The binder covered a surface of a bacterial HxlR family transcriptional regulator made up of helices, strands and a proline-containing loop, where arginines lay among nonpolar side chains. The binder was a 112-residue nanobody (VHH), and both chains are numbered sequentially, without an antibody numbering scheme. All structures and binding changes came from computational modelling, and none was measured.

Target sequence: MHCISYVNCTIGYPGAMPSPGETWPECGVARFLTLLDGPWATLIVRELLHGPLRFSELKDALPGVSAHTLTNRLRRFETYGIVTRSVYAEVPPRVVYELTEVGQGLSVVLDAMNTWALSVPRATGDDAVPLASSCDPAPPVRAV

Starting nanobody: EVQLVESGGGLVQAGGSLRLSCVASGITVDELDVAWYRQPPGNERDWVATILESRTNYADSVKGRFTVSRDNAKNTLYLQMNSLEPEDTATYYCWDFERDIWGQGTLVTVSS

Co-folded model of the target and the binder:
């Protein structure tokens, strides 16, 4: 799947099927879904957009997340350069998680998600989705 | 669920040696950063040592006598204690300071 933009994903060359042994071009939308899967990934980013946090502060801000889940998500984010884990040599040591410049770029994505979700017509009756608490405005994305 | 279980405590003569174990479950030990603490009878917990990725730090009172290490095959952290003194008598704990998870502790008694 080849994506020229988020709405213009095409299957590679004419014929639509790759030859045996060839790989499809990477799709940014598909990659995003792989990087930010599950209910906790975007919520972790939302909390870290407010500044650096310790593991316990993240866990307290996300009621219901297990330590195992939070550990795995943060490790994945560190592997992909979305989050840095800083260790300060104190007694006991202090460990802090912070979004990288790449991770800060998700503020624009989360802002767009919020705006779009709030524009979806409200269903009536049993299918109505209750309004969640408001989100703070995302910090400005650094121009590069 | 992340859990830590200490073992290896016991009674030892002054000048002797003892090795404590901290077995981890729910997380691999190569990803685990741990502090060893000890609580002497009737006192507060005192810091002993930290193992942080590949770095180790020790309290001045134990430096040169105590060594921390990892055994990835057994998913275990060790505290090797040499040249033990009666002042080393305490309950020893391993603590995942990032996740705030403590073991139950293991008692070490050093007789004079």

In the starting model, binder E31 in CDR1 formed a salt bridge with target R75, while binder D33 (CDR1), E53 (CDR2) and E98 (CDR3) paired with target R85. Binder W47, L52, W95 and F97 covered nonpolar residues between target V87 and V95, and binder R99 met target F55 and T71. Each design was built on and compared with the baseline, the best design up to that point.

## Design 1

For the variant with E to A at position 31, E to Y at 53 and F to L at 97, predicted affinity fell far below the baseline. Originally, the two glutamates paired with target R75 and R85, and F97 in CDR3 rested on target P93 and V95. The variant could not be placed reliably, and no single substitution could be blamed.

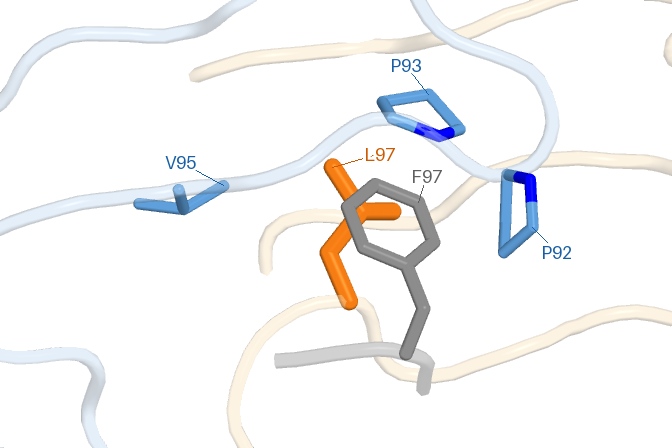
F to L at position 97 near target P92, P93 and V95, with the old side chain gray, the new one orange and target residues blue. These views use one predicted model apiece and draw its polar contacts as dashes; the text follows the consensus of the predictions, so the two can differ.

## Design 2

After I to E at position 27, D to W at 33 and E to W at 98, the binder showed a large predicted loss in affinity. Binder I27 had no steady contact, but D33 and E98 both bridged to target R85. Bulky, neutral tryptophans cannot replace that charge pairing, which may explain why no convincing complex emerged.

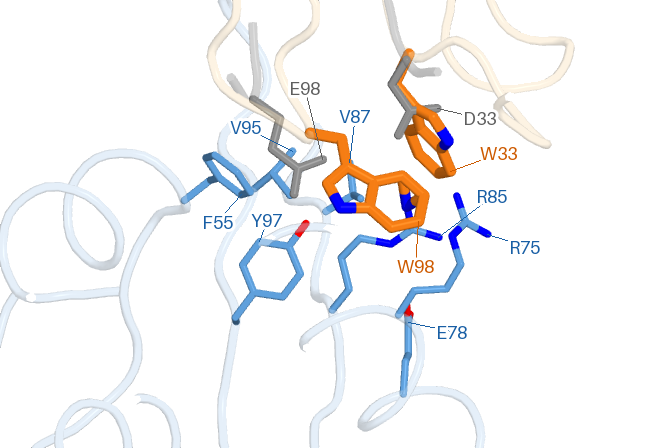
E to W at position 98 and D to W at 33, with target F55, R85, V87 and Y97.

## Design 3

In silico, affinity declined steeply with L to E at position 52, E to G at 53 and R to T at 55, all in CDR2. Binder L52 had lain against target V87 and E53 had paired with target R85, whereas R55 had no regular partner. A carboxylate beside valine was plausibly unfavorable, though the new arrangement was unresolved.

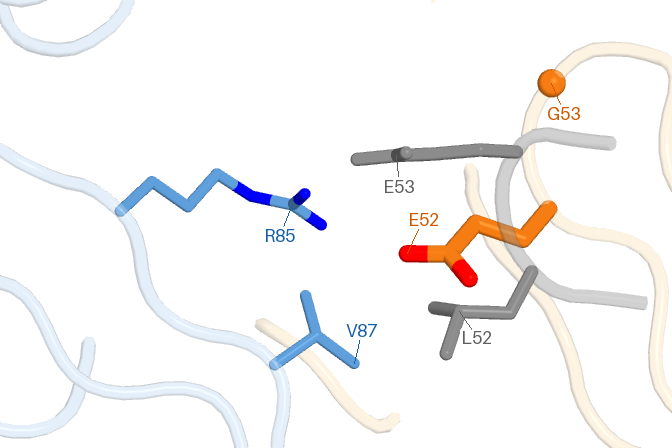
L to E at position 52 and E to G at 53, with target R85 and V87.

## Design 4

With E to R at position 31, D to N at 33 and R to K at 55, the modelled binder appeared to bind about as tightly as the baseline, which was retained. The CDR1 salt bridges to target R75 and R85 became glancing contacts, and binder E98 left target F55. New contacts from binder E1 to target S66 and the A67 backbone may have compensated.

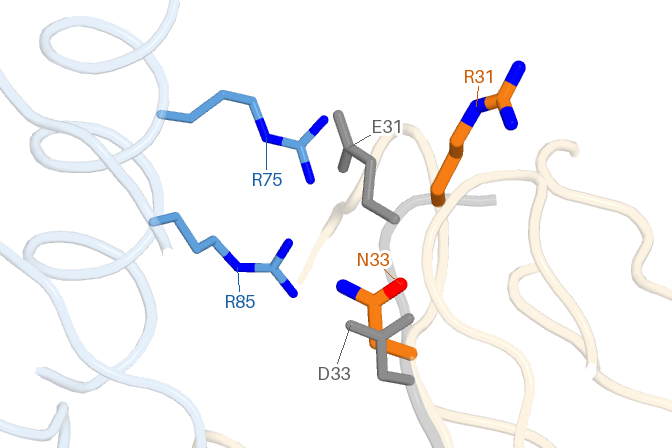
E to R at position 31 and D to N at 33, with target R75 and R85.

## Design 5

Computed affinity following G to A at position 26, E to D at 31 and T to D at 50 decreased sharply. Binder G26 had grazed target H68, E31 had paired with target R75, and T50 had skimmed target P93. Charge beside that proline may have been costly, but the variant's position was too uncertain to tell.

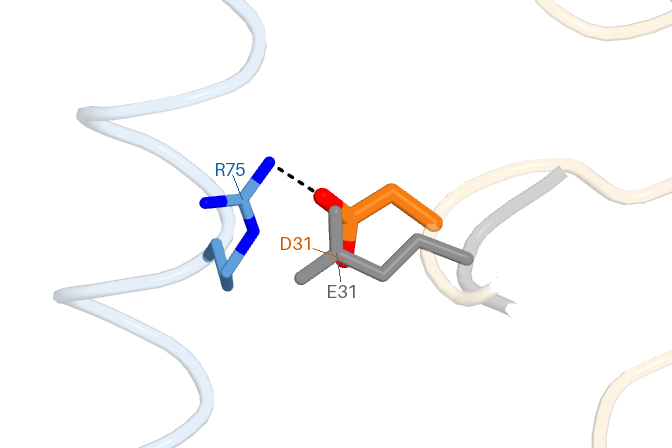
E to D at position 31, with target R75.

## Design 6

Our model suggested that L to I at position 52 enhanced recognition of the target. Leucine had packed against target V87, whereas isoleucine reached both V87 and A89. Its branching nearer the backbone apparently suited this nonpolar patch, even though binder E53 lost its salt bridge to target R85. This design became the baseline.

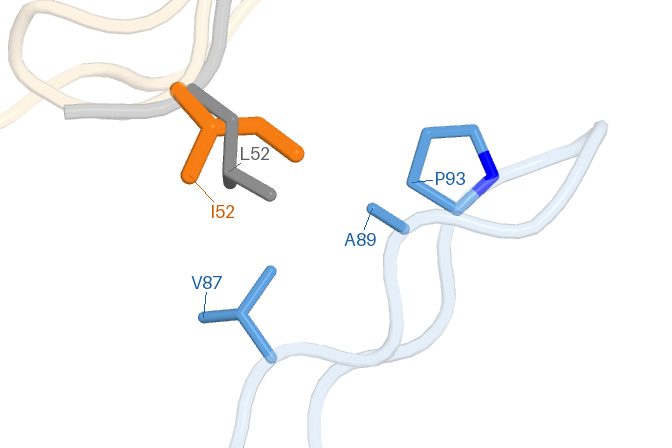
L to I at position 52, with target V87, A89 and P93.

## Design 7

For the variant with G to Q at position 26, I to V at 52 and E to P at 98, predicted affinity fell steeply. The backbone of binder G26 had hydrogen-bonded to target H68, and E98 had joined target R85 by a salt bridge and target Y97 by a hydrogen bond. Proline could supply neither of the glutamate's bonds, one possible reason that no dependable binding mode was found.

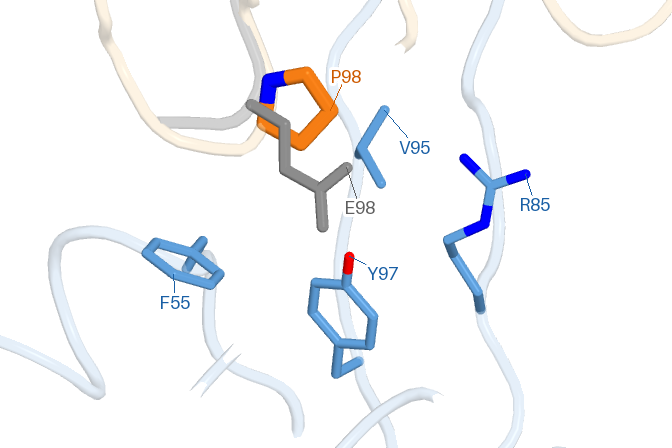
E to P at position 98, with target F55, R85, V95 and Y97.

## Design 8

After R to Y at position 99, the binder was predicted to lose much of its affinity. This CDR3 arginine had lain along target F55 and T71 and hydrogen-bonded to T71, despite the like charge of nearby target R75. The variant had no well-defined placement, suggesting that a rigid ring could not reproduce arginine's flexible reach.

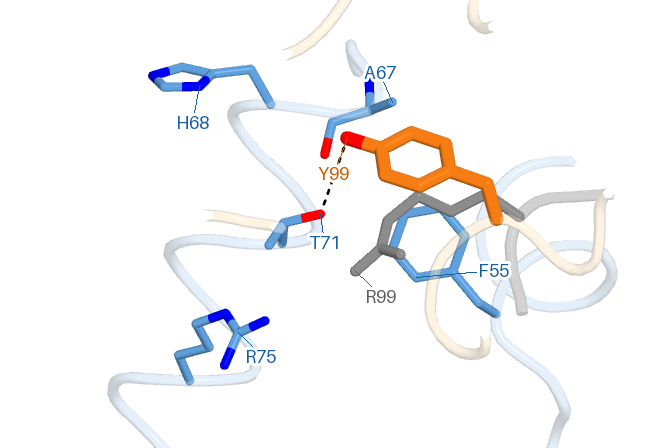
R to Y at position 99, with target F55, T71 and R75.

## Design 9

In silico, the variant with F to Y at position 97 declined in affinity relative to the baseline. The ring kept target P93 but exchanged V95 for P92, while binder I52 shifted from target A89 to P93. Accommodating the added hydroxyl probably displaced the ring from its nonpolar seat.

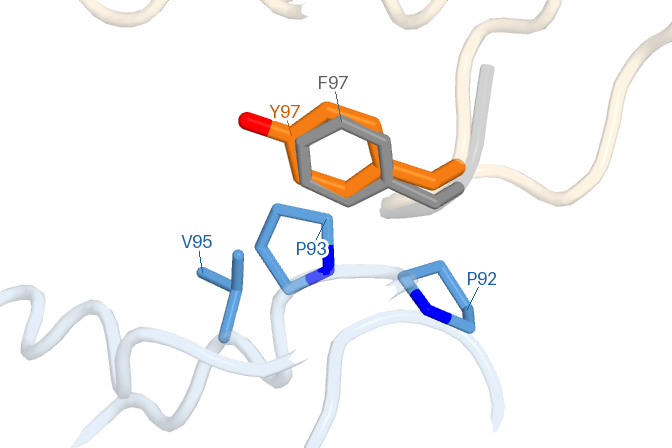
F to Y at position 97, with target P92, P93 and V95.

## Design 10

With D to S at position 30, I to A at 52 and E to G at 53, the modelled binder appeared to bind more tightly. Positions 30 and 53 made no lasting contact before or after, and alanine only brushed target V87. However, binder T50 and W95 gained packing against target P93, and binder F97 against target V87. Smaller side chains may have let these neighbors settle closer. All three substitutions entered the baseline.

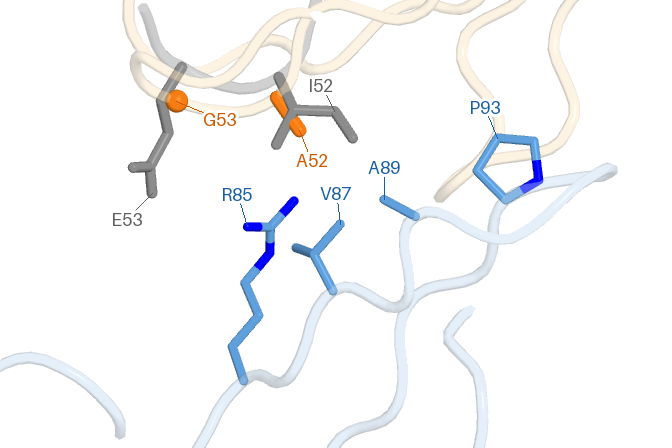
I to A at position 52 and E to G at 53, with target R85, V87, A89 and P93.

## Design 11

Computed affinity following D to L at position 33, N to W at 57 and R to H at 99 decreased. Binder position 33 traded its bridge to target R85 for packing on V87, W57 in CDR2 leaned on target A89, and H99 preserved the contacts with target F55 and T71. Binder E98 replaced E31 as the partner of target R75 and left target F55. These mixed changes did not clearly explain the decline.

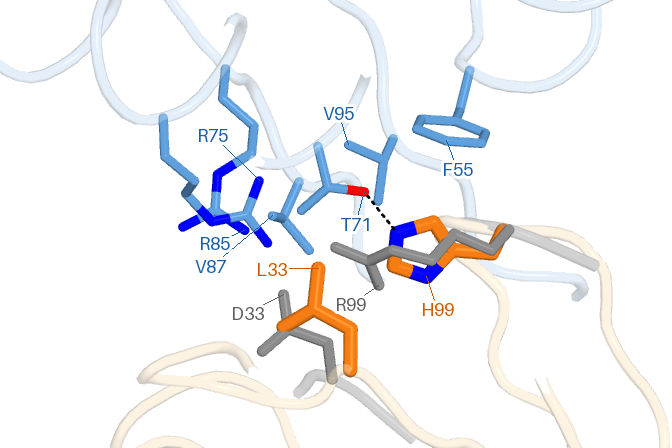
R to H at position 99 and D to L at 33, with target F55, T71, R85 and V87.

## Design 12

Our model suggested that I to F at position 27, D to A at 33 and F to L at 97 greatly hindered recognition. Binder I27 had no consistent partner, but D33 had paired with target R85, and F97 had spanned target V87, P93, R94 and V95. No credible complex was obtained to separate the effects.

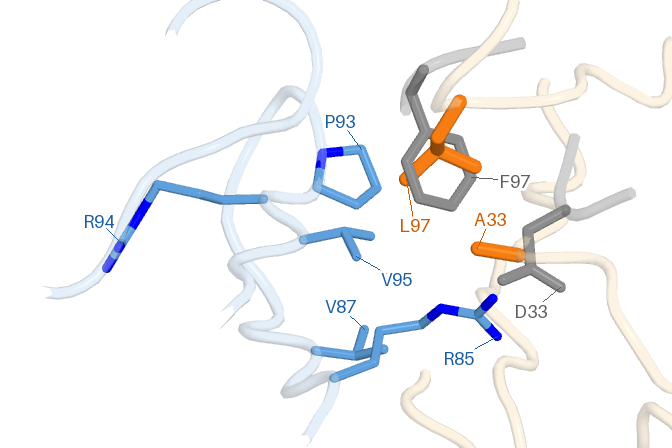
F to L at position 97 and D to A at 33, with target R85, V87, P93 and V95.

## Design 13

For the variant with only F to L at position 97, predicted affinity fell far below the baseline, and its placement was uncertain. Nonpolar character alone was evidently insufficient, and the broad, flat ring was probably needed to span target V87 and P93 to V95. This substitution could therefore have accounted for the losses in designs 1 and 12.

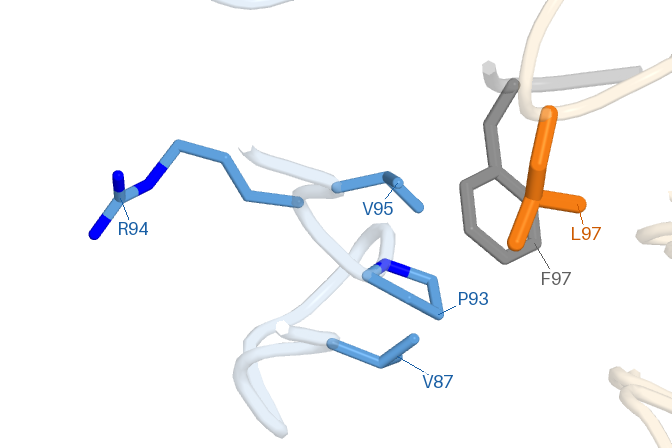
F to L at position 97, with target V87, P93, R94 and V95.

## Design 14

After G to F at position 26, E to D at 31 and T to N at 50, the binder showed a predicted loss in affinity. The new residues kept their predecessors' contacts with target H68, R75 and P93, respectively. The cost seemed indirect, as binder A35 and W95 lost their packing against target P93, and F97 lost target V87.

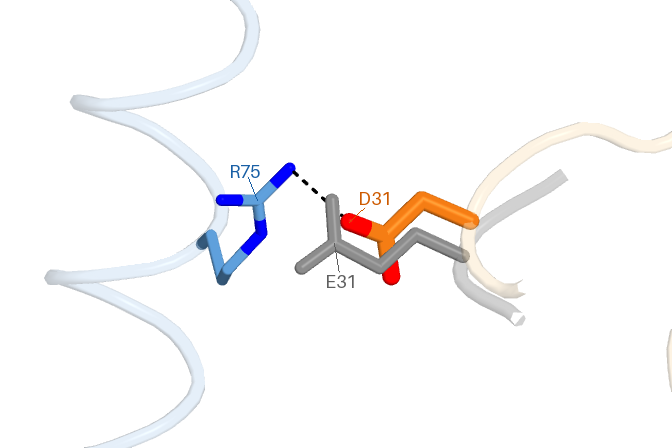
E to D at position 31, with target R75.

## Design 15

In silico, affinity declined sharply with E to G at position 31, T to S at 50 and N to K at 57. Glycine removed the salt bridge to target R75, serine still met target P93, and lysine only skirted target A89 and V91. Binder A35, W95 and F97 lost the same packing as in design 14, hinting that T50 supported it. New contacts from binder V2 and G26 to target A67 and H68 apparently did not compensate.

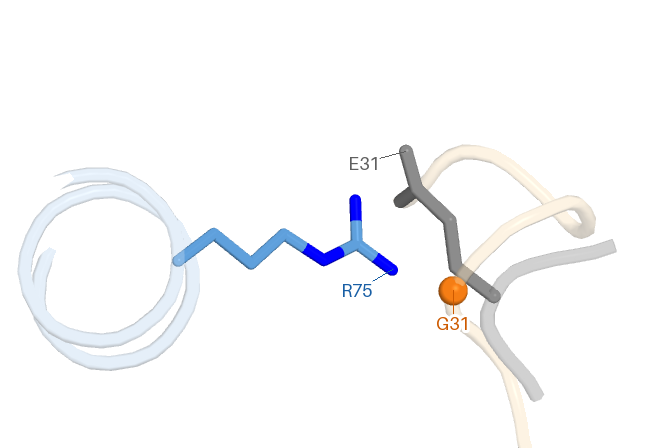
E to G at position 31, with target R75.

## Design 16

With E to L at position 31, N to S at 57 and F to K at 97, the modelled binder appeared to bind far less tightly. Leucine could not pair with target R75, and lysine put a charge where the ring had covered target V87, P93 and V95. Losing the ring was a likely cause, although no trustworthy geometry emerged.

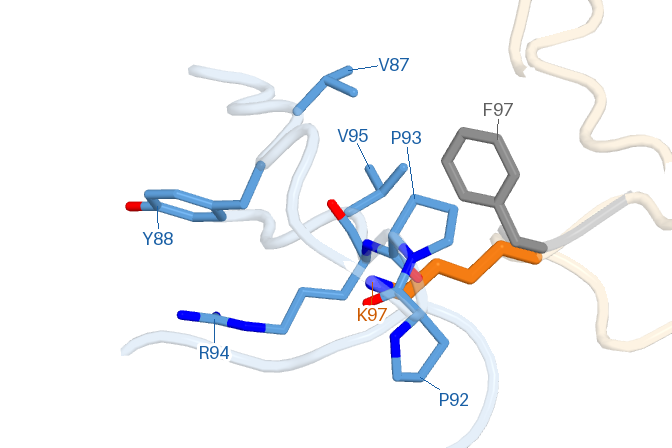
F to K at position 97, with the variant laid onto the earlier design's pose beside target V87, P93, R94 and V95.

## Design 17

Computed affinity following A to I at position 35, F to Q at 97 and E to D at 98 decreased greatly. Binder A35 and F97 had both contacted target P93, where extra bulk or polarity may have fitted poorly. Aspartate kept the charge of E98 but had less reach toward target R85 and Y97. Without a reliable complex, these explanations remained tentative.

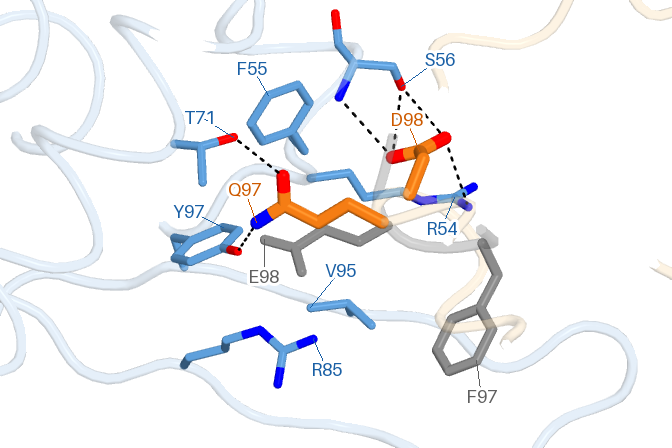
E to D at position 98 and F to Q at 97, with target F55, R85, V95 and Y97.

## Design 18

Our model suggested that D to L at position 33, A to I at 52 and R to S at 55 enhanced recognition, and all three were kept. Binder L33 packed against target V87 in place of the bridge to R85, I52 covered target V87 and A89, and S55 gave up the arginine's faint contacts. Binder E98 again took over target R75 from E31 and left target F55. Because L33 also appeared in the less favorable design 11, the gain probably depended on the combination.

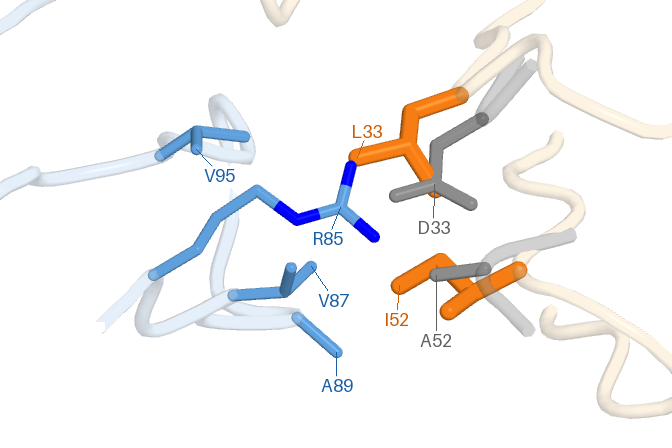
D to L at position 33 and A to I at 52, with target R85, V87, A89 and V95.

## Final design and target preferences

Design 18 was the best overall, with predicted binding far better than at the start and an interface modelled with moderate confidence. It differed from the starting nanobody by S30, L33, I52, G53 and S55.

Final nanobody: EVQLVESGGGLVQAGGSLRLSCVASGITVSELLVAWYRQPPGNERDWVATIIGSSTNYADSVKGRFTVSRDNAKNTLYLQMNSLEPEDTATYYCWDFERDIWGQGTLVTVSS

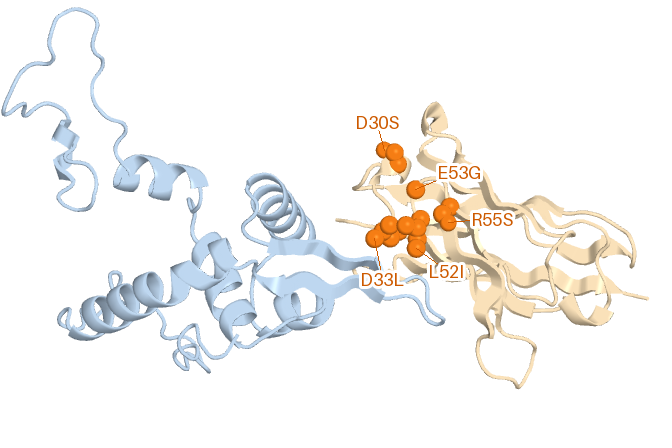
The whole final complex, with the target pale blue, the binder pale orange and side chains that differ from the start as orange spheres.

The predictions favored nonpolar coverage of the target from V87 to V95, centered on phenylalanine at binder position 97. Around it, binder L33 and I52 met target V87, T50 and W95 met target P93, and framework W47 met target V91, although the two tryptophans were never varied. Isoleucine was preferred to leucine at position 52, and alanine also served there in combination with other substitutions.

On the polar side, the predictions favored glutamate at binder position 98, reaching target R75, R85 and Y97, and arginine at 99, against target F55 and T71. Every design replacing E98 fared far worse, though always with other substitutions present. The salt bridges from binder positions 31, 33 and 53 could be given up in improved designs. The modelling argued against leucine or tyrosine at 97 and tyrosine at 99 and, less directly, against replacing T50 or E98 or placing charge on the nonpolar patch.